# Side-chain replacements in a minibinder for D-ribose pyranase

The target was bacterial D-ribose pyranase: MKEVGMLNAEISYAISRLGHMDEIIICDAGFPIPLGVKTIDISLAPNKPTLVEVLSELLKYFSVERAILADETRKLNPTRFNDIIGLFDKSVEVETISHAELKQRSRSVKAVVRTGDFTAYSNVLLVSGAGSRWYVEER

The starting minibinder was: GNYFFGLSKEEKKEWGNFLAFFRDLLEKLVEAESKKEYKEIFEKALKEYPQYKEVIENQKEVALKGDREDFKDYIKDFIENLKDYQEALQ

Folding the sequences together gives this model.
């Protein structure tokens, strides 16, 4: 049985609670999530889901003002970097910081969504835009 | 819900095989003292585990292009989470 609806509902709830400038991380399978940070683990199998799959779906329901990736992703895994930034519309600012700083920032985000992605340095911090919007699913 | 409880017996076996492989690979890389040793470890992994070629090549590219100490820190974090996956799978 797939639990996709439950996973979508938990993520949907988490993003509906974000105010302007609140932060959420979508992370790979190995990211060291700090104690006390709300964790939504949707990893199912190796590379399932990938970060790109999760991010692509999440962006249908979530307004992003800025995305922050690791310098290491841009430098060492440019294909993954480009796949991630290619999902954002032109209005979204893209910034990089070191992977070490990204780990430090993760201590203060509202939630972390863990994917099953085993591609190296596949992590993105999303900064919620003003007046967050989402689409209501029709039945 | 607990993803591992919903997995079939075959899916749990596939997860277990992958986790054992990947953890072993990363633990060898943590102990390596040069990029020459990285190349040797990855070459052996590609011969032994051709079914995991894509994951091995991705890690190899990052390991060889980046700073060795930064990569070591990165994979130590990964190893800790792999231990959690293996424990949850039991």
């Amino acid at each position: 049985m797939k639990e996709v609806g439950m996973l979508n509902a938990e993520i949907s709830y988490a993003i509906s609670r974000l105010g302007h400038m609140d932060e959420i991380i979508i992370c790979d399978a190995g990211f060291p999530i700090p104690l006390g940070v709300k964790t939504i683990d949707i990893s199912l199998a190796p590379n399932k889901p990938t970060l790109v799959e999760v991010l692509s779906e999440l962006l249908k329901y979530f307004s992003v003002e800025r995305a922050i990736l690791a310098d290491e992703t841009r430098k060492l895994n440019p294909t993954r970097f480009n796949d991630i930034i290619g999902l954002f519309d032109k209005s979204v600012e893209v910034e990089t910081i070191s992977h070490a700083e990204l780990k430090q920032r993760s201590r203060s985000v509202k939630a972390v969504v863990r994917t099953g992605d085993f591609t190296a340095y596949s992590n993105v911090l999303l900064v919620s835009g003003a007046g967050s919007r989402w689409y209501v699913e029709e039945r | 819900g607990n993803y591992f409880f919903g997995l079939s017996k075959e899916e749990k076996k596939e997860w277990g095989n992958f986790l054992a492989f990947f953890r072993d690979l990363l633990e060898k890389l943590v102990e390596a003292e040069s990029k020459k040793e990285y190349k040797e470890i990855f070459e052996k992994a590609l011969k032994e585990y051709p079914q995991y070629k894509e994951v091995i090549e991705n890690q190899k590219e990052v390991a060889l292009k980046g700073d060795r100490e930064d990569f070591k820190d990165y994979i130590k974090d990964f190893i800790e989470n792999l231990k959690d996956y293996q424990e949850a799978l039991q």

Nothing was measured in the lab: all structures were predicted, and each effect was judged from a model's score for the interface.

## F22K and Q59E

With F22K and Q59E, the modelled interface deteriorated sharply. Binder F22 had rested against target F118 and Q59 had hydrogen-bonded to its backbone, but the new side chains only grazed it. Charges probably suited this aromatic patch poorly, and the starting sequence remained the working design.

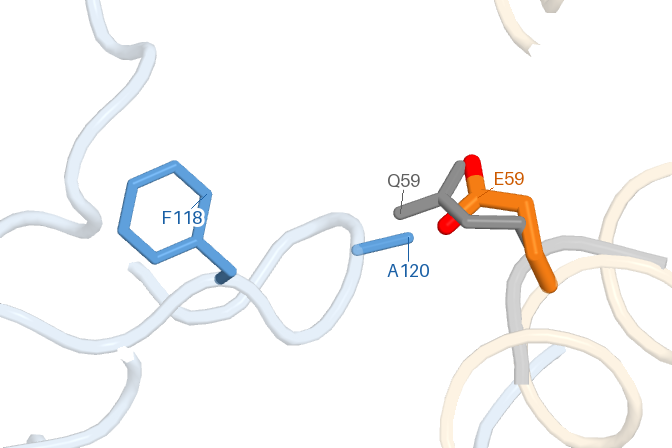
Q59E beside target F118 and A120, with the old side chain gray, the new one orange and target residues blue. Here and below, any dashes link polar atoms that lie close in one sampled model; the text goes by what most predictions agree on, which may be fewer bonds.

## W15F and F78W

The W15F and F78W variant was predicted to bind better and became the working design. In helix 1, F15 kept target A45 and P46 but released L44 and F118. In helix 4, W78 retained target A29, G30 and F118, and its larger ring also reached D28. Either replacement could have supplied the gain.

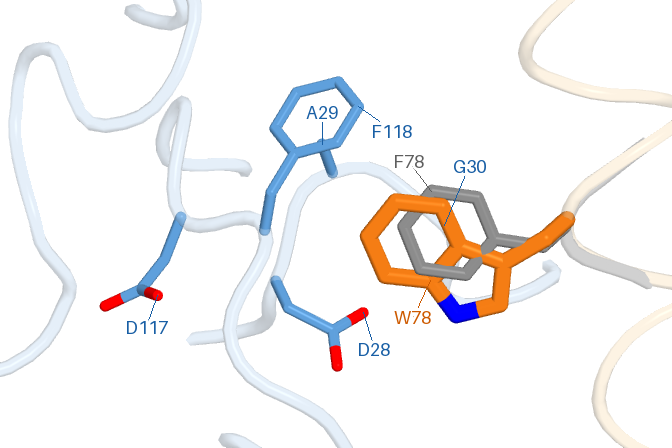
F78W among target D28, A29, G30 and F118.

## G1S and K53R

G1S with K53R left predicted binding essentially unchanged, and neither was kept. Neither the binder's N-terminal residue nor position 53 in helix 3 engaged the target consistently, before or after.

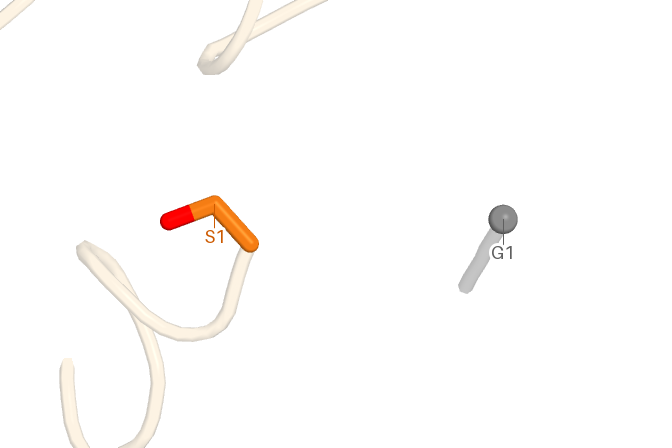
G1S, with the old binder overlaid on the new pose and no target residue close enough to draw.

## G6K, V30L and V55T

Together, G6K, V30L and V55T were superior by the score and were carried forward. K6, in the binder's N-terminal loop, merely brushed target M6, while the two helical positions made no lasting target contact. The contacts did not explain the improvement.

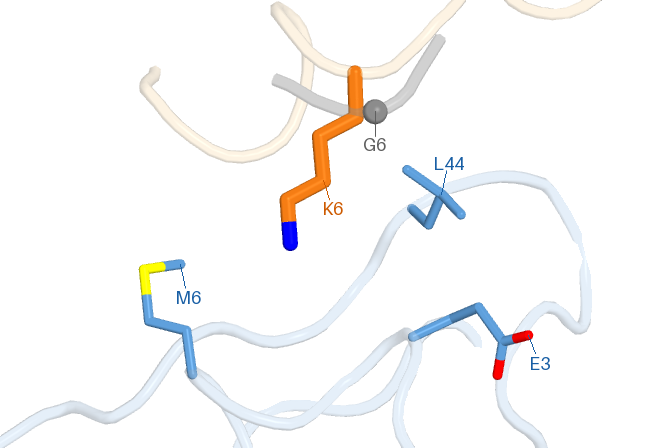
G6K near target E3, M6 and L44.

## F18L and Y74W

F18L and Y74W scored about level with the working design and were not adopted. Leucine preserved the packing of F18 against target P46 and F118, suggesting that a ring was dispensable there. W74 still lay against target A120 and Y121 but lacked the tyrosine's contact with H99 and its hydrogen bond to the Y121 backbone.

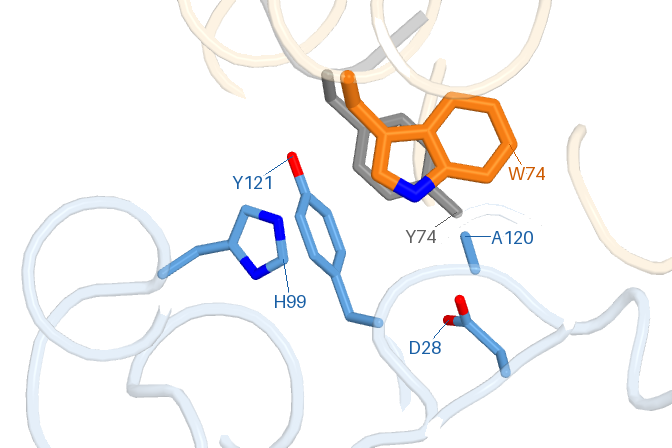
Y74W with target D28, H99, A120 and Y121.

## G66M

G66M made the design far less likely to bind, by the model. This loop glycine had scarcely reached target L76, whereas methionine packed against both L76 and Y121, and binder V62 lost its hold on Y121. The side chain may have crowded its neighbour, or the loop may have needed glycine's backbone freedom.

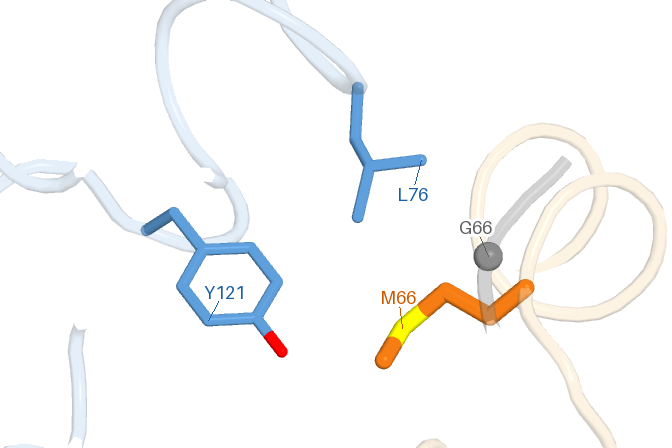
G66M beside target L76 and Y121.

## G1S and F4L

The modelled interface improved with G1S and F4L, and both entered the working design. Unlike the glycine, S1 hydrogen-bonded to target D41 and the S43 backbone, while L4 settled against target L44, which F4 had only skimmed. G1S had brought no gain alongside K53R, so any benefit from serine probably depended on its new surroundings.

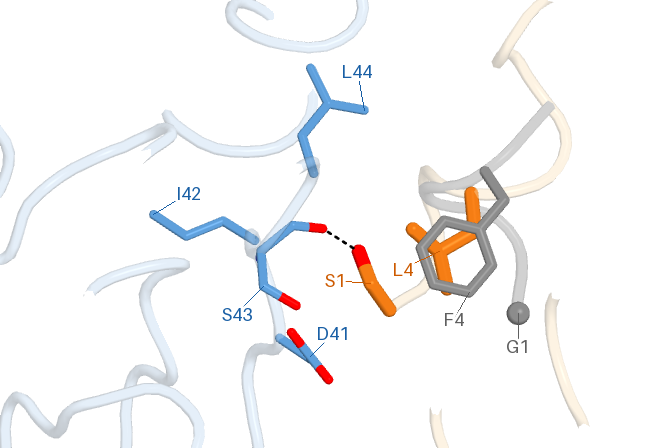
G1S and F4L along target D41, I42, S43 and L44, with the old binder overlaid on the new pose.

## N58D and D77I

The variant carrying N58D and D77I was predicted to bind much worse. Binder N58 had touched target T119 and donated a hydrogen bond to the A120 backbone, while D77 had met target P32 and formed a salt bridge with K103. Losing an amide donor and a salt-bridging carboxylate could have mattered, but the model could not place this variant reliably enough to show new contacts.

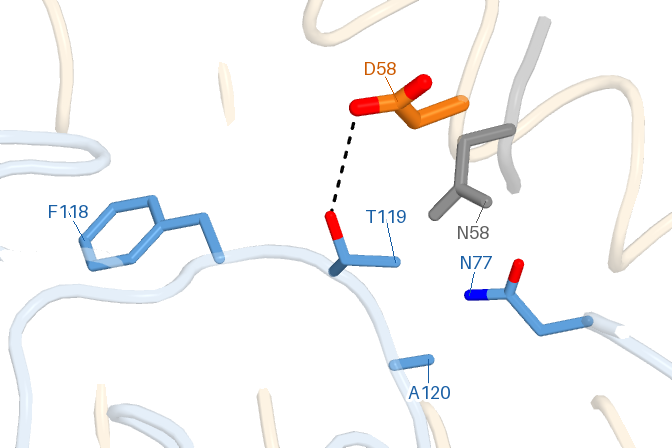
N58D with target N77, F118, T119 and A120.

## F15Y

F15Y was expected to reduce affinity. The ring still lay on target A45 and P46, but elsewhere binder S1 lost its hydrogen bond to target S43, and binder Y3 and N58 lost packing. The added hydroxyl perhaps fitted this nonpolar patch less comfortably.

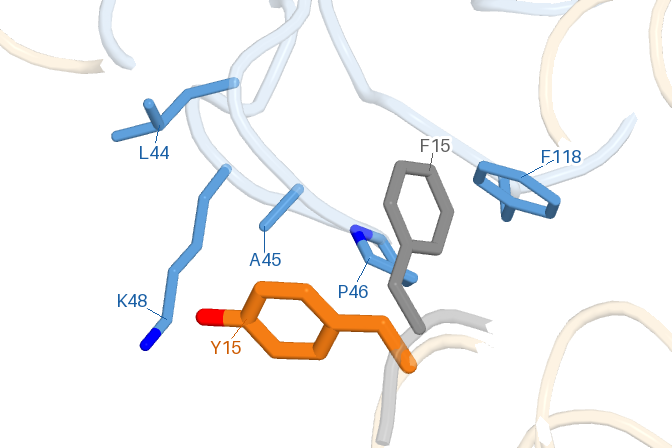
F15Y near target L44, A45, P46 and F118.

## Y3W

Y3W was inferior by the score. Tyrosine had nestled against target M6, L7 and I42, whereas tryptophan moved to S43 and L44. It hydrogen-bonded to the target S43 backbone as binder S1 lost that bond, so the bulkier ring apparently rearranged the loop's attachment.

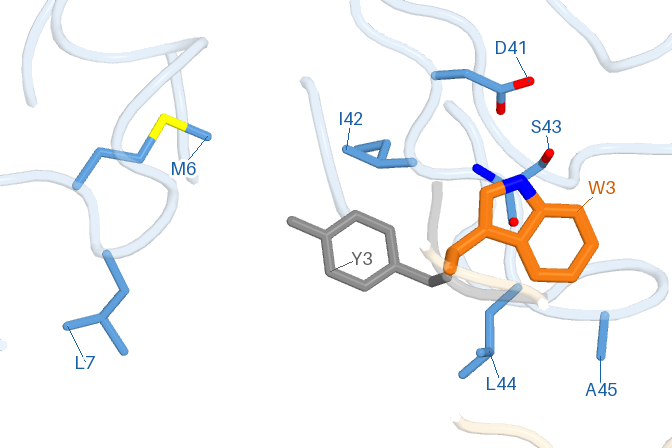
Y3W among target M6, L7, I42, S43 and L44.

## Q59F

Q59F made binding more likely, by the model, and was retained. The helix 3 glutamine by now had only glancing contact with target F118 and A120, whereas phenylalanine packed against A120, plausibly covering that small nonpolar residue better. Binder K65 also gained contact with target L76, and binder Y85 a hydrogen bond to target R114.

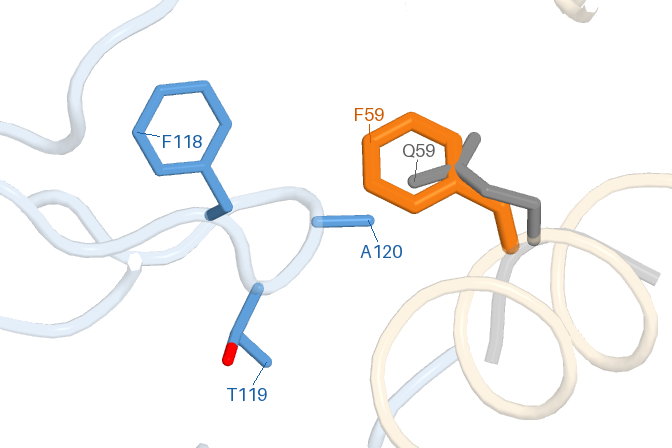
Q59F beside target F118, T119 and A120.

## F15G and L19I

Under F15G and L19I, the modelled interface deteriorated. In the working design, F15 now spanned target L44, A45, P46 and F118, but glycine left only a faint touch on P46. I19 kept target F118 and added P46, which seemingly could not make up for the missing ring.

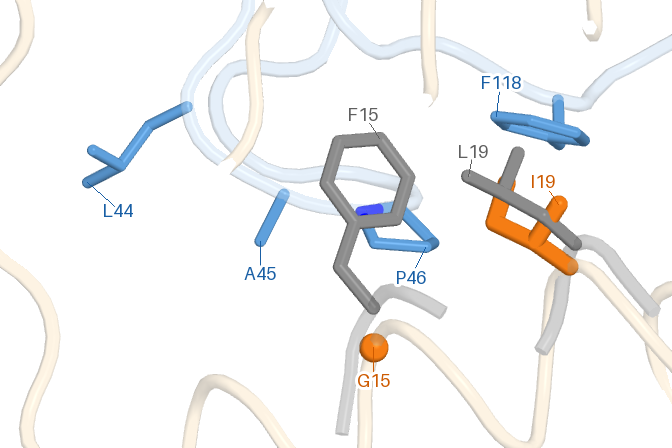
F15G and L19I facing target L44, A45, P46 and F118.

## F18E and Y74R

A large loss of affinity was predicted for F18E with Y74R. E18 kept target P46 but gave up F118. R74 hydrogen-bonded to target H99, yet lost A120 and the bond to the Y121 backbone, and brought its positive charge close to target K103. Both lost packing and repulsion may have contributed.

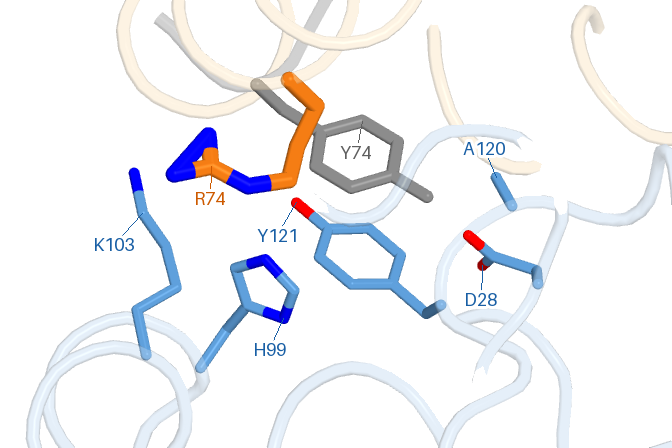
Y74R with target H99, K103, A120 and Y121.

## S1Y, F59Y and Y85D

The combination of S1Y, F59Y and Y85D was predicted to bind worse. Y1 forfeited the serine's hydrogen bonds, by then made to target E10, T39 and D41. D85 formed a salt bridge with target R114 but abandoned the ring's packing on A29 and S43. Y59 added a hydrogen bond to the target F118 backbone, but the losses apparently outweighed the new polar contacts.

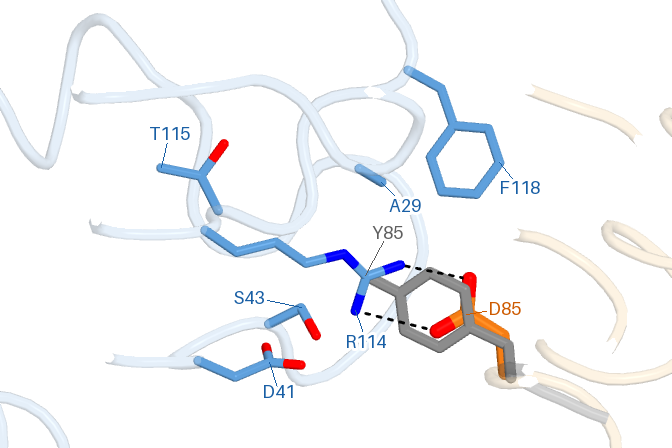
Y85D near target A29, S43 and R114.

## S1D, F15W and G66V

By the score, S1D, F15W and G66V made an inferior variant. W15 added a hydrogen bond to the target L44 backbone and V66 leaned on target L76, but D1 kept none of the serine's anchoring. The freed terminus and the loss of G66 were both plausible causes.

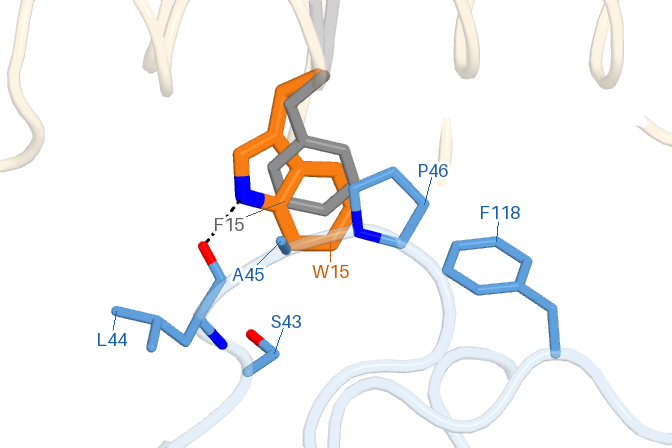
F15W against target S43, L44, A45, P46 and F118.

## F15K and V62E

F15K and V62E were expected to reduce affinity greatly. K15 hydrogen-bonded to the target L44 backbone but lost the ring's contact with F118. E62 kept valine's target partners L76, A120 and Y121 and added a bond to N77. The cost of stripping water from charged groups on these largely nonpolar surfaces probably exceeded what the bonds returned.

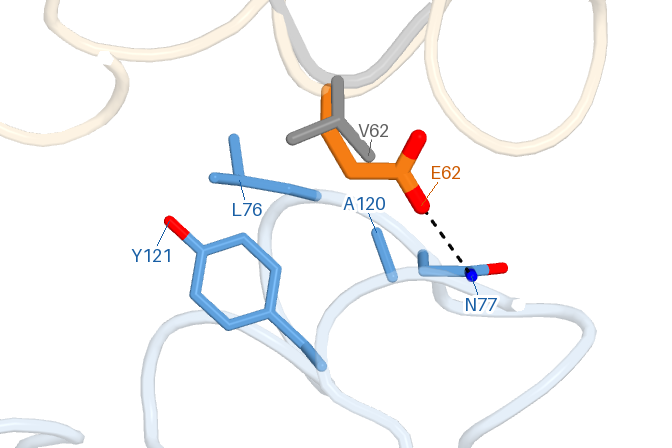
V62E among target L76, N77, A120 and Y121.

## N58L, V62I and D77G

N58L, V62I and D77G caused the modelled interface to deteriorate severely. L58 still touched target T119 but could not bond to the A120 backbone, and I62 held only target L76. G77 surrendered both target P32 and the salt bridge to K103. No single loss could be assigned the blame.

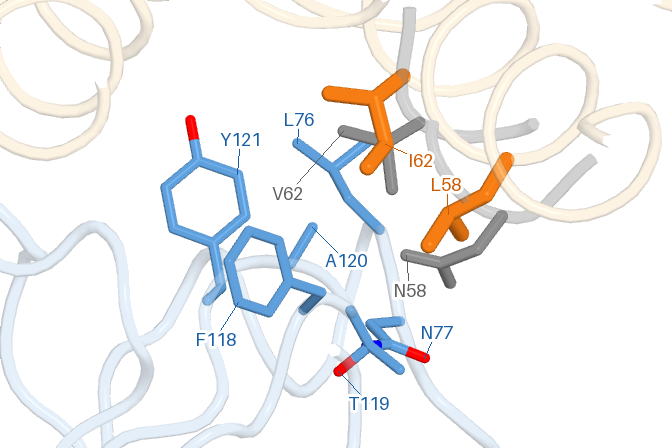
V62I and N58L with target L76, T119, A120 and Y121.

## V62Y and N81Y

With V62Y and N81Y, binding became far less likely, by the model. V62 had fitted against target L76, A120 and Y121, and N81 had hydrogen-bonded to the backbone of target A29, G30 and F31. The binder shifted and neither tyrosine found a stable partner, suggesting that at least one ring was too large for its site.

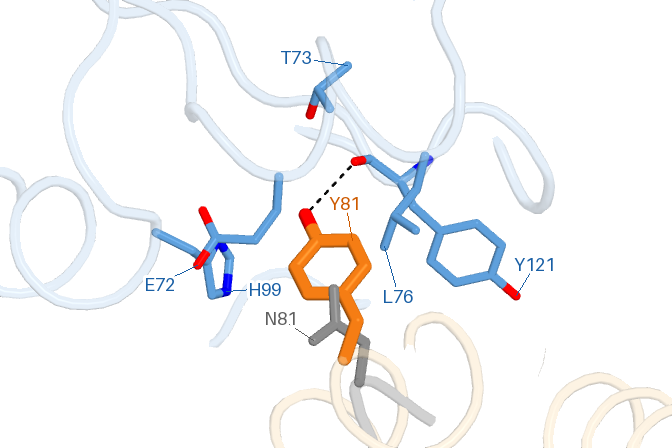
N81Y near target E72, T73, L76, H99 and Y121, with the old binder overlaid on the new pose.

## The final design and what the predictions favored

The best design was the one completed by Q59F: SNYLFKLSKEEKKEFGNFLAFFRDLLEKLLEAESKKEYKEIFEKALKEYPQYKETIENFKEVALKGDREDFKDYIKDWIENLKDYQEALQ

It carried G1S, F4L, G6K, W15F, V30L, V55T, Q59F and F78W, and was predicted to bind far better than the start, with a confidently modelled interface.

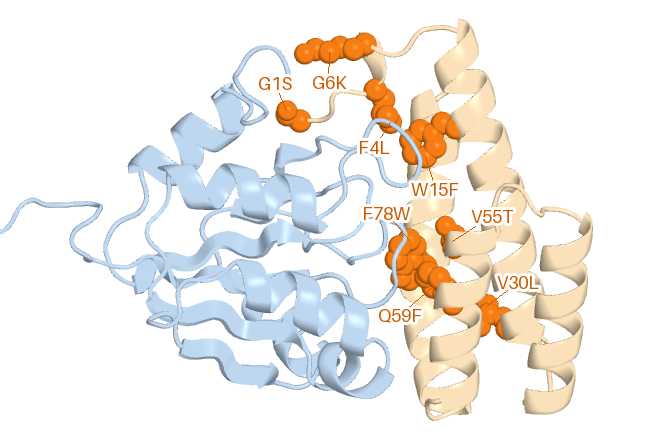
The final complex, with the target pale blue, the binder pale orange and side chains that differ from the start as orange spheres.

The predictions favored a nonpolar cluster around target F118, supplied by binder F15, F18, L19, F22 and W78, with leucine apparently tolerated at 18. Binder F59, a compact V62 and an aromatic residue at 74 covered the neighbouring surface around target A120 and Y121.

Around that core, the favored design used the amides of N58 and N81 to bond to target backbone, D77 to pair with target K103, and Y85 to pack and bond at target S43 and R114. At the binder's N-terminus, a small polar S1 and the ring of Y3 held target E10 and the strand from T39 to I42.

The predictions argued against methionine in place of G66, tyrosine at 15 and tryptophan at 3. Less directly, since these replacements came in combinations, they also disfavored charges at binder positions 15, 18, 22, 59, 62 and 74, bulky rings at 62 and 81, and removal of the polar anchors at 1, 58 and 77.